Biochemist: The target is a dehydratase from an unclassified Nocardioides, possibly a single domain of it, and the binder is an 81-residue miniprotein.

Target sequence: MIAADLAPGAVLSLECPTITRTALALYAGASGDHNPVHIDIDACRAVGIDDVFAHGMLSMAYLGRLLTDSFPQQSVRSFEVRFTAITPVNASPTCHATVTDVEDGHAHLDLSVQLPDGTETLRGRAVVSLP

Starting binder: EKLRFEFYAPPDPDGSAFSLLDLLVKFMRKLLKSGNPSPSPFSFFLDVTVSLTYEGGNRFSIVVDPAPDFDFDDFDDDDDD

Predicted structure:
């Protein structure tokens, strides 16, 4: 935990592992989300999509990991995301949390997930309580 | 239009807090079991919002707000009549 060093403008980041086809298969099993667009390239191509793509909730889970690596889990008061682009298979996204304000014992964070080419796939916010 | 799910997540017996990642997995399982013919709960791209909020007393809520009127129709608005 690094809460004692937080100030507006501070950036926390997490480089996600490459999201391989194997990773998507394992996540489908763990989450129960068996939508074929995440698993079966033939199903994708049948509806005009070139390849499988990652579950949006997998990227939210990585943002969740950034938060719990940085703050006590019980300190997370809110965690909101909006999905803004698909994450292709074999992408290597990076999660960011930027402190925008520290007020009244709480840190306010802007969140994002970006692909190496700069495409933003998630945008969000979190509020965490500080000791 | 918005879907809201509530979770009671007491600490584990060793006093550790409820895992955020486990909560998201439980949310997905609950959404899939809801039986609602949601207009594609797996189409979480383009303007869908998922909000997790601590409600006090070991309770959490998750709200899903599907993007209105883009690629993702409401049940009641599927053409131009």
């Amino acid at each position: 935990m690094i809460a004692a060093d937080l100030a507006p403008g501070a950036v926390l980041s997490l480089e996600c592992p490459t999201i391989t086809r194997t990773a998507l298969a394992l996540y489908a099993g763990a989450s129960g989300d068996h939508n074929p667009v995440h698993i079966d390239i033939d199903a994708c191509r049948a509806v005009g999509i070139d390849d499988v793509f990652a579950h949006g909730m997998l990227s939210m889970a990585y943002l969740g990991r950034l938060l719990t690596d940085s703050f006590p889990q019980q300190s997370v008061r809110s965690f909101e995301v909006r999905f803004t682009a698909i994450t292709p298979v074999n992408a290597s996204p990076t999660c960011h949390a930027t402190v925008t304000d520290v007020e009244d014992g709480h840190a306010h964070l802007d969140l994002s997930v970006q692909l190496p080419d700069g495409t933003e796939t998630l945008r969000g916010r979190a509020v965490v309580s500080l000791p | 239009e918005k879907l809201r799910f509530e979770f009671y997540a007491p600490p584990d017996p060793d006093g550790s807090a409820f895992s955020l990642l486990d909560l998201l997995v439980k949310f997905m399982r609950k959404l899939l079991k809801s039986g609602n013919p949601s207009p594609s709960p797996f189409s979480f791209f383009l303007d869908v919002t998922v909000s997790l909020t601590y409600e006090g007393g070991n309770r959490f809520s998750i709200v899903v707000d599907p993007a209105p009127d883009f690629d993702f129709d409401d049940f009641d608005d599927d053409d131009d009549d």

Where does the binder sit?

Structural biologist: The structures and binding effects here are all computed, and none is an experimental measurement. The binder's first helix lies against the target's helices, near target Met57 and Ala61, while its second strand pairs with the target strand running from Arg77 to Phe83.

Biochemist: Each round is compared with the baseline, the best design so far. What do the binder substitutions F44W and V50A do?

Structural biologist: Binder Phe44, in a loop, rests on target Met57 and Phe83. Binder Val50, in the pairing strand, touches target Met60 and Phe83. The pair is predicted to diminish binding, and no reliable pose emerges. Alanine may leave a cavity, or tryptophan may crowd the loop.

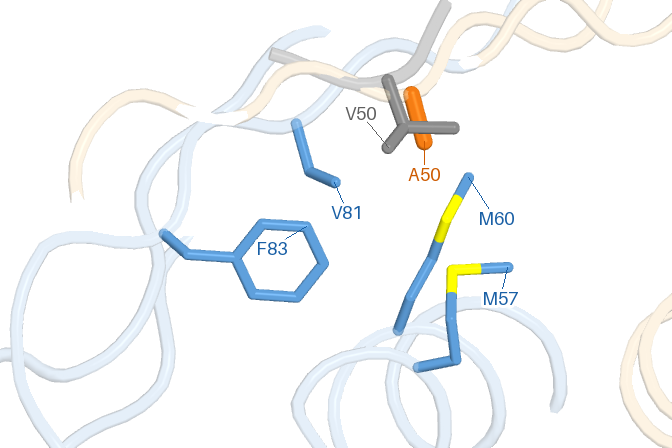
V50A is shown near target Met60 and Phe83, with the old side chain gray, the new one orange and target residues blue. The close-ups each come from a single predicted structure, whose polar contacts are dashed; only those that persist from model to model count as bonds in the text.

Biochemist: What about A17W, F42S, V48L and V50W?

Structural biologist: Binder Ala17 touches target Gln73, binder Phe42 grazes target Asp33 and His38, and both valines pack against the target strand and hydrogen-bond to its backbone. The predicted effect is strongly negative, with the binder's placement uncertain. Extra bulk could disrupt the strand pairing, though no single substitution can be blamed.

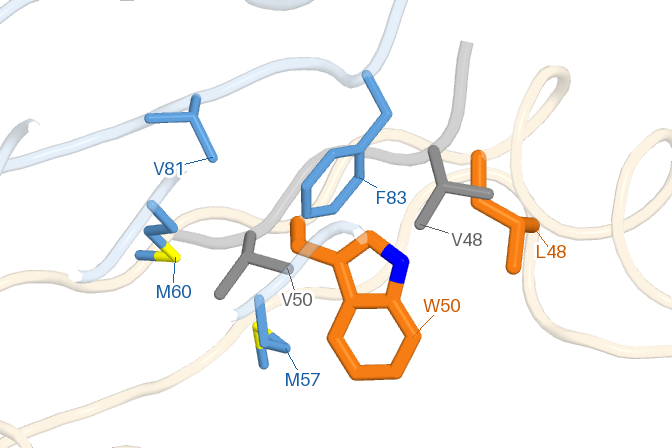
V50W and V48L are shown with target Met57, Met60, Val81 and Phe83.

Biochemist: How do L32M and D47G fare?

Structural biologist: Leu32, on the binder's first helix, meets target Gly32 and Asp33. Binder Asp47, in a loop, forms a salt bridge with target Arg82 and a backbone hydrogen bond with target Phe83. Together the substitutions are predicted to boost binding, and both enter the baseline. Met32 keeps the same neighbors, while Gly47 retains the backbone bond without the salt bridge. Added flexibility may let the binder settle more comfortably.

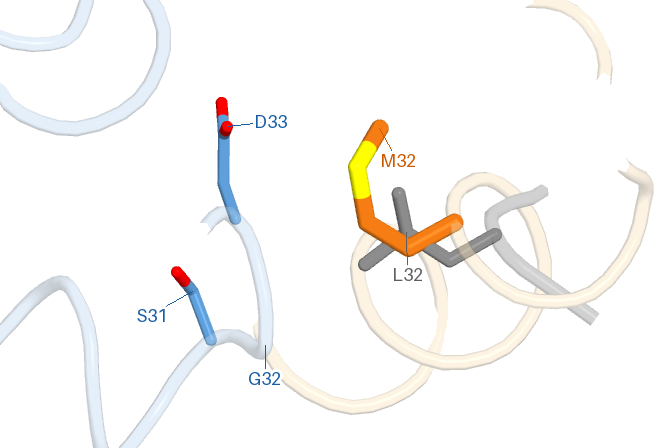
L32M is shown beside target Ser31, Gly32 and Asp33.

Biochemist: And F18Y, S19V, F45Y and G47Q?

Structural biologist: Binder Phe18 and, faintly, Ser19 contact target Gln73. Binder Phe45 covers target Met57 and Phe83, close to the backbone bond from binder Gly47. This set is predicted to be severely damaging. Without a dependable pose, contacts cannot tell us why.

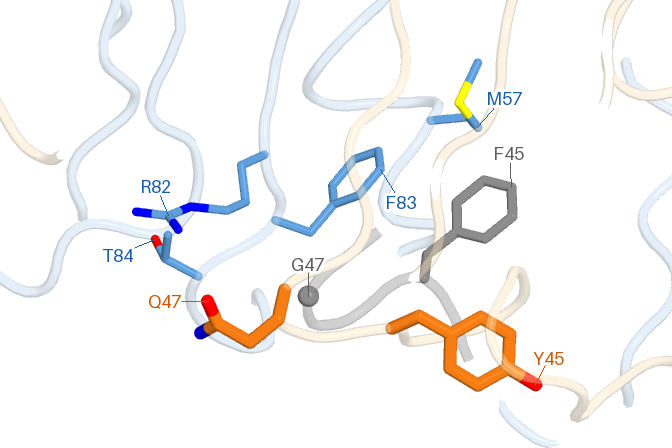
F45Y and G47Q are shown with target Met57, Arg82, Phe83 and Thr84.

Biochemist: What happens with F18L, L24P, F42A and F44H?

Structural biologist: Binder Leu24 sits on target Met57, Met60 and Ala61, and binder Phe18 on target Gln73. Binder Phe42 and Phe44 have no lasting contact in this baseline. Binding is predicted to diminish. The binder shifts, and neither Pro24 nor Leu18 holds on to the target. Proline lacks the backbone hydrogen a helix needs, making it a plausible cause.

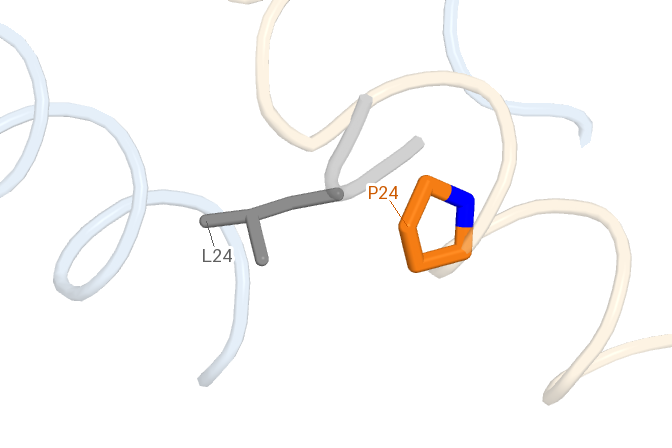
L24P is shown with the old binder laid onto the new pose and no target residue near enough to draw.

Biochemist: The next round brings L20Y and L52F. What follows?

Structural biologist: Binder Leu20 fits against target Gly64, Thr68 and Phe79, and binder Leu52 pairs with the backbone of that phenylalanine. The predicted effect is negative. Tyr20 keeps the packing but loses a backbone hydrogen bond to target Gln73, while Phe52 touches target Met60 and Phe79. Two new rings may be too much for this corner.

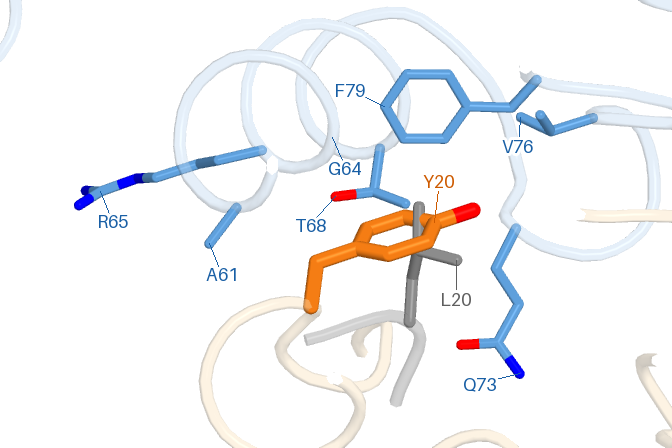
L20Y is shown among target Gly64, Thr68, Gln73 and Phe79.

Biochemist: What of F18I, L21R, V25F and V48I?

Structural biologist: Along the binder helix, Phe18 touches target Gln73, Leu21 touches target Ala61, and Val25 brushes target Ala30 and Ser31. Binder Val48 bonds to the backbone of target Phe83. The combination is predicted to be damaging. Both isoleucines keep their backbone bonds and Phe25 reaches target Tyr27 and Ala30, but Arg21 hardly meets target Ala61. A charge may be ill suited to that nonpolar spot.

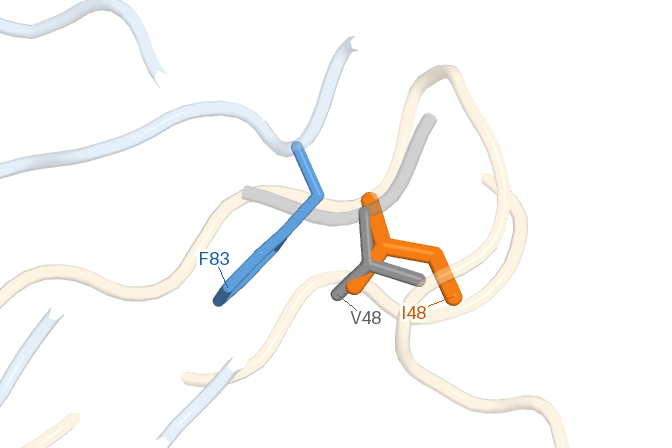
V48I is shown next to target Phe83.

Biochemist: How about L21F with S43D?

Structural biologist: Binder Leu21 packs only against target Ala61, and Ser43, in a binder loop, has no regular partner. The pair is predicted to be advantageous and is carried forward. Phe21 spreads across target Leu58, Ala61, Tyr62 and Arg65. Asp43 hydrogen-bonds to target Asn35 and, through a backbone bond, His38, although it nears the like charge of target Asp33. Broader packing, the new bonds or both could account for the gain.

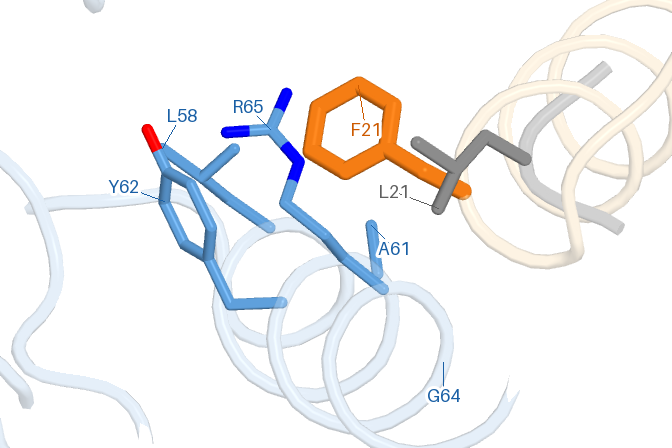
L21F is shown with target Leu58, Ala61, Tyr62 and Arg65.

Biochemist: What do L24A and V48F do?

Structural biologist: Binder Leu24 still covers target Met57, Met60 and Ala61, and binder Val48 still bonds to target Phe83. These substitutions are predicted to diminish binding sharply. Phe48 preserves the backbone bond, but Ala24 scarcely reaches the target, probably leaving a hydrophobic patch unfilled.

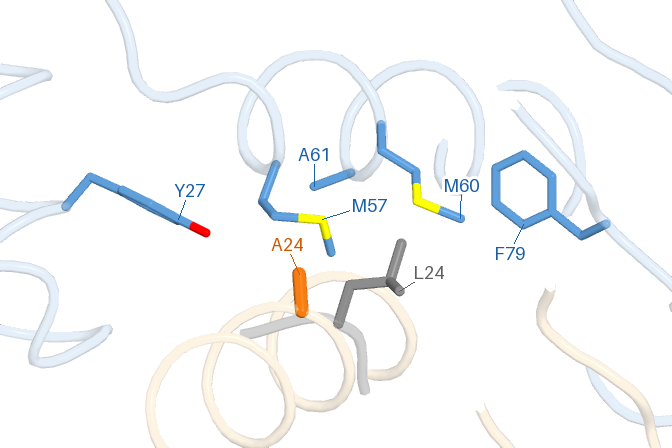
L24A is shown facing target Met57, Met60 and Ala61.

Biochemist: And M28I with R29F?

Structural biologist: On the binder helix, Met28 lies against target Ser31, Asp33 and Met57, and Arg29 hydrogen-bonds to the backbone of target Ala30. The predicted effect is large and negative. Ile28 no longer reaches target Met57, and Phe29 packs nearby but cannot make arginine's side-chain bond. Either loss could loosen this end of the helix.

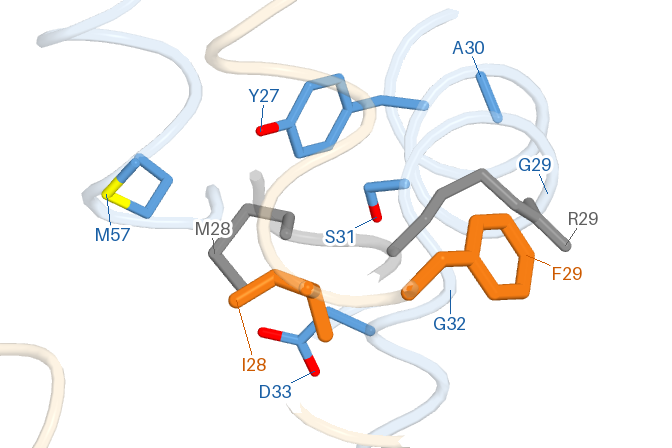
R29F and M28I are shown with target Ala30, Ser31, Asp33 and Met57.

Biochemist: What comes of M28H, V48P, L52M and D81Q?

Structural biologist: Binder Met28 has those same contacts, while binder Val48 and Leu52 make backbone bonds to target Phe83 and Phe79, respectively. The binder's terminal Asp81 has no steady partner. This round is predicted to boost binding, and all four join the baseline. His28 hydrogen-bonds to target Tyr27 and Asp33 and also packs against target Ser31, His55 and Met57. Met52 keeps the strand pairing, Gln81 stays free, and binder positions 47 and 48 lose their backbone bonds. Histidine's fit to a partly polar pocket may outweigh that loss.

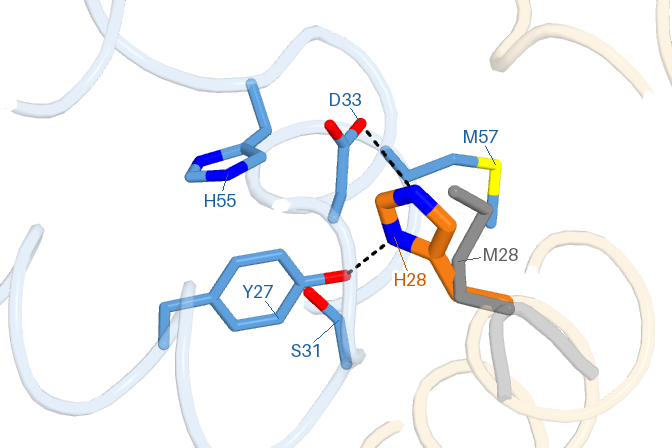
M28H is shown amid target Tyr27, Ser31, Asp33, His55 and Met57.

Biochemist: How do G15D, F18A, F60Y and D73E compare?

Structural biologist: Binder Phe18 and Phe60, the latter in the third strand, both lean on target Gln73. Binder Gly15 and Asp73 make no persistent contact. The predicted effect is positive, so these four are kept. Tyr60 hydrogen-bonds to both the backbone and side chain of target Gln73. Ala18 only skims target Thr68, to which binder Ser16 and Ala17 gain backbone bonds. The added hydroxyl is a likely contributor, though a reseated helix could also help.

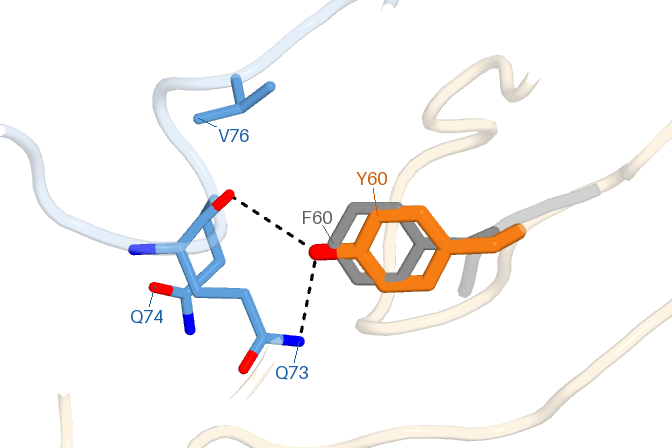
F60Y is shown with target Gln73, Gln74 and Val76.

Biochemist: What about F21Y and F44L?

Structural biologist: Binder Phe21 spans target Leu58, Ala61, Tyr62 and Arg65, while binder Phe44 is unengaged. The pair is predicted to be tolerated, with essentially no change, and the baseline stands. Tyr21 covers the same residues and Leu44 stays free, suggesting that the ring matters at position 21 and the hydroxyl adds little.

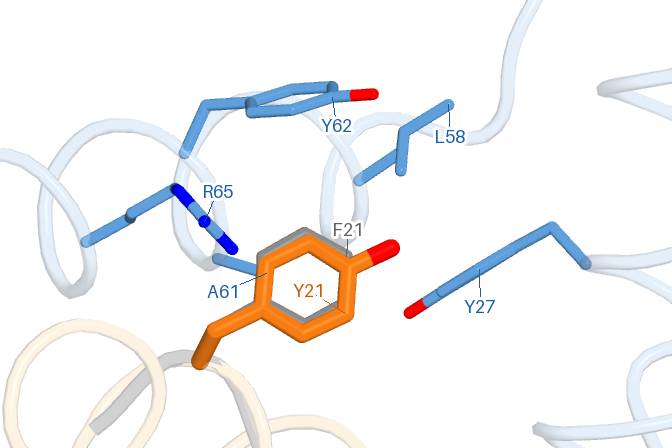
F21Y is shown against target Leu58, Ala61, Tyr62 and Arg65.

Biochemist: And D12L with S51L?

Structural biologist: Asp12, in a binder loop, grazes target Gln73, and Ser51, in the pairing strand, touches target Glu80. This is predicted to be damaging. Leu12 has no stable contact, Leu51 stays on target Glu80, and binder Ser16 and Ala17 lose their bonds to target Thr68. The loop change may unsettle the start of the helix, or leucine may be a poor neighbor for glutamate.

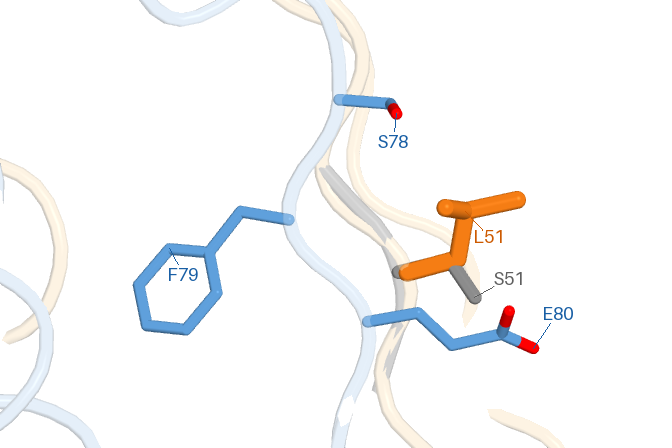
S51L is shown beside target Ser78, Phe79 and Glu80.

Biochemist: What happens with P11L and F44M?

Structural biologist: Binder Pro11 rests on target Gln73 and Gln74, and binder Phe44 remains without a partner. Binding is predicted to diminish. Leu11 keeps only target Gln74, Met44 gains nothing, and binder Ala9, Ser16 and Ala17 lose backbone bonds to the target. Proline's rigidity probably helps organize the loop leading into the helix.

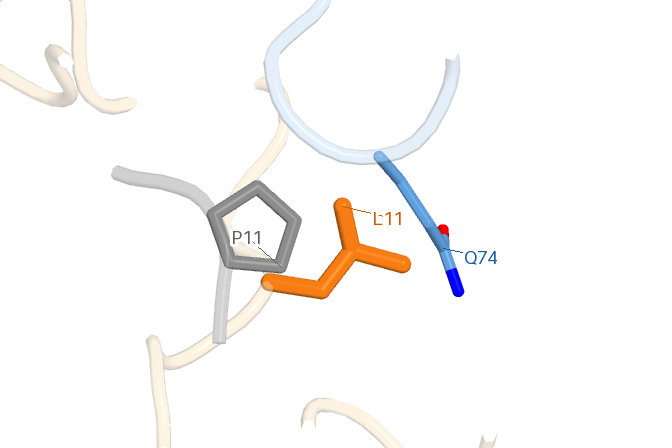
P11L is shown near target Gln74, with the old binder laid onto the new pose.

Biochemist: How do F42V and S51T fare?

Structural biologist: Binder Phe42 has no consistent contact, and binder Ser51 meets target Glu80. The predicted effect is neutral, so neither is adopted. Val42 stays off the target and Thr51 keeps serine's contact, which suggests that a small polar side chain is enough there.

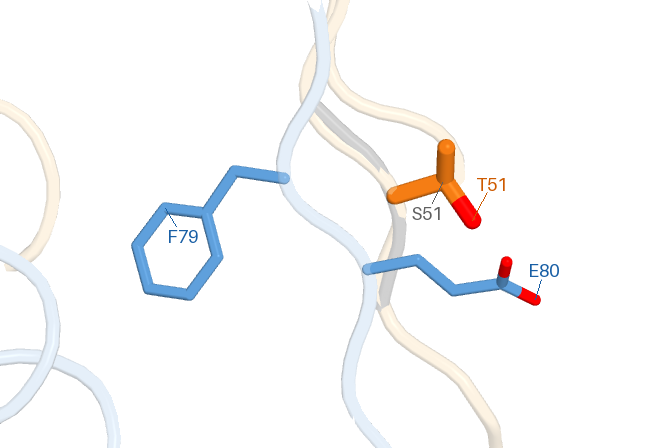
S51T is shown with target Phe79 and Glu80.

Biochemist: Which design comes out best overall?

Structural biologist: It is the one carrying G15D, F18A, L21F, M28H, L32M, S43D, D47G, V48P, L52M, F60Y, D73E and D81Q, which together are predicted to boost binding greatly over the start.

Final binder: EKLRFEFYAPPDPDDSAASLFDLLVKFHRKLMKSGNPSPSPFDFFLGPTVSMTYEGGNRYSIVVDPAPDFDFEDFDDDDDQ

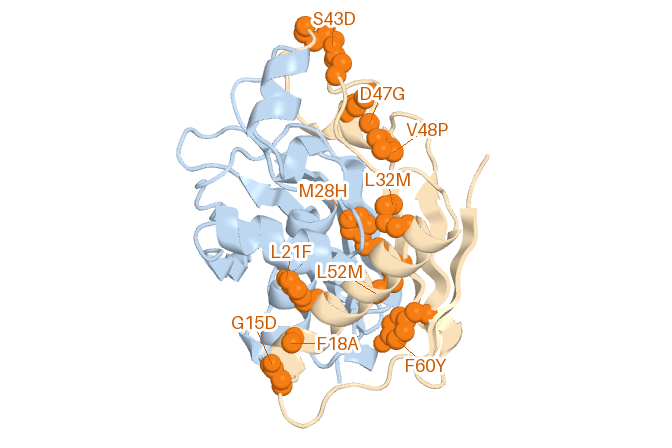
The final complex is shown with the target pale blue, the binder pale orange and side chains that differ from the start as orange spheres.

Biochemist: So what does this target want from a binder?

Structural biologist: The substitutions come in groups, so individual preferences are inferences. The predictions favor a binder helix with a hydrophobic face: leucine at 20 by target Gly64 and Thr68, an aromatic ring at 21 across target Leu58 to Arg65, and leucine at 24 on target Met57 and Met60. Around that face they favor hydrogen bonds, from histidine at 28 to target Tyr27 and Asp33, arginine at 29 to the backbone of target Ala30, and tyrosine at 60 to target Gln73.

They also favor backbone pairing through binder positions 50, 52 and 54, with valine at 50, a small polar residue at 51 and proline kept at 11. They argue against proline or alanine at 24, arginine at 21, isoleucine and phenylalanine at 28 and 29, rings at both 20 and 52, and large changes in size at 50.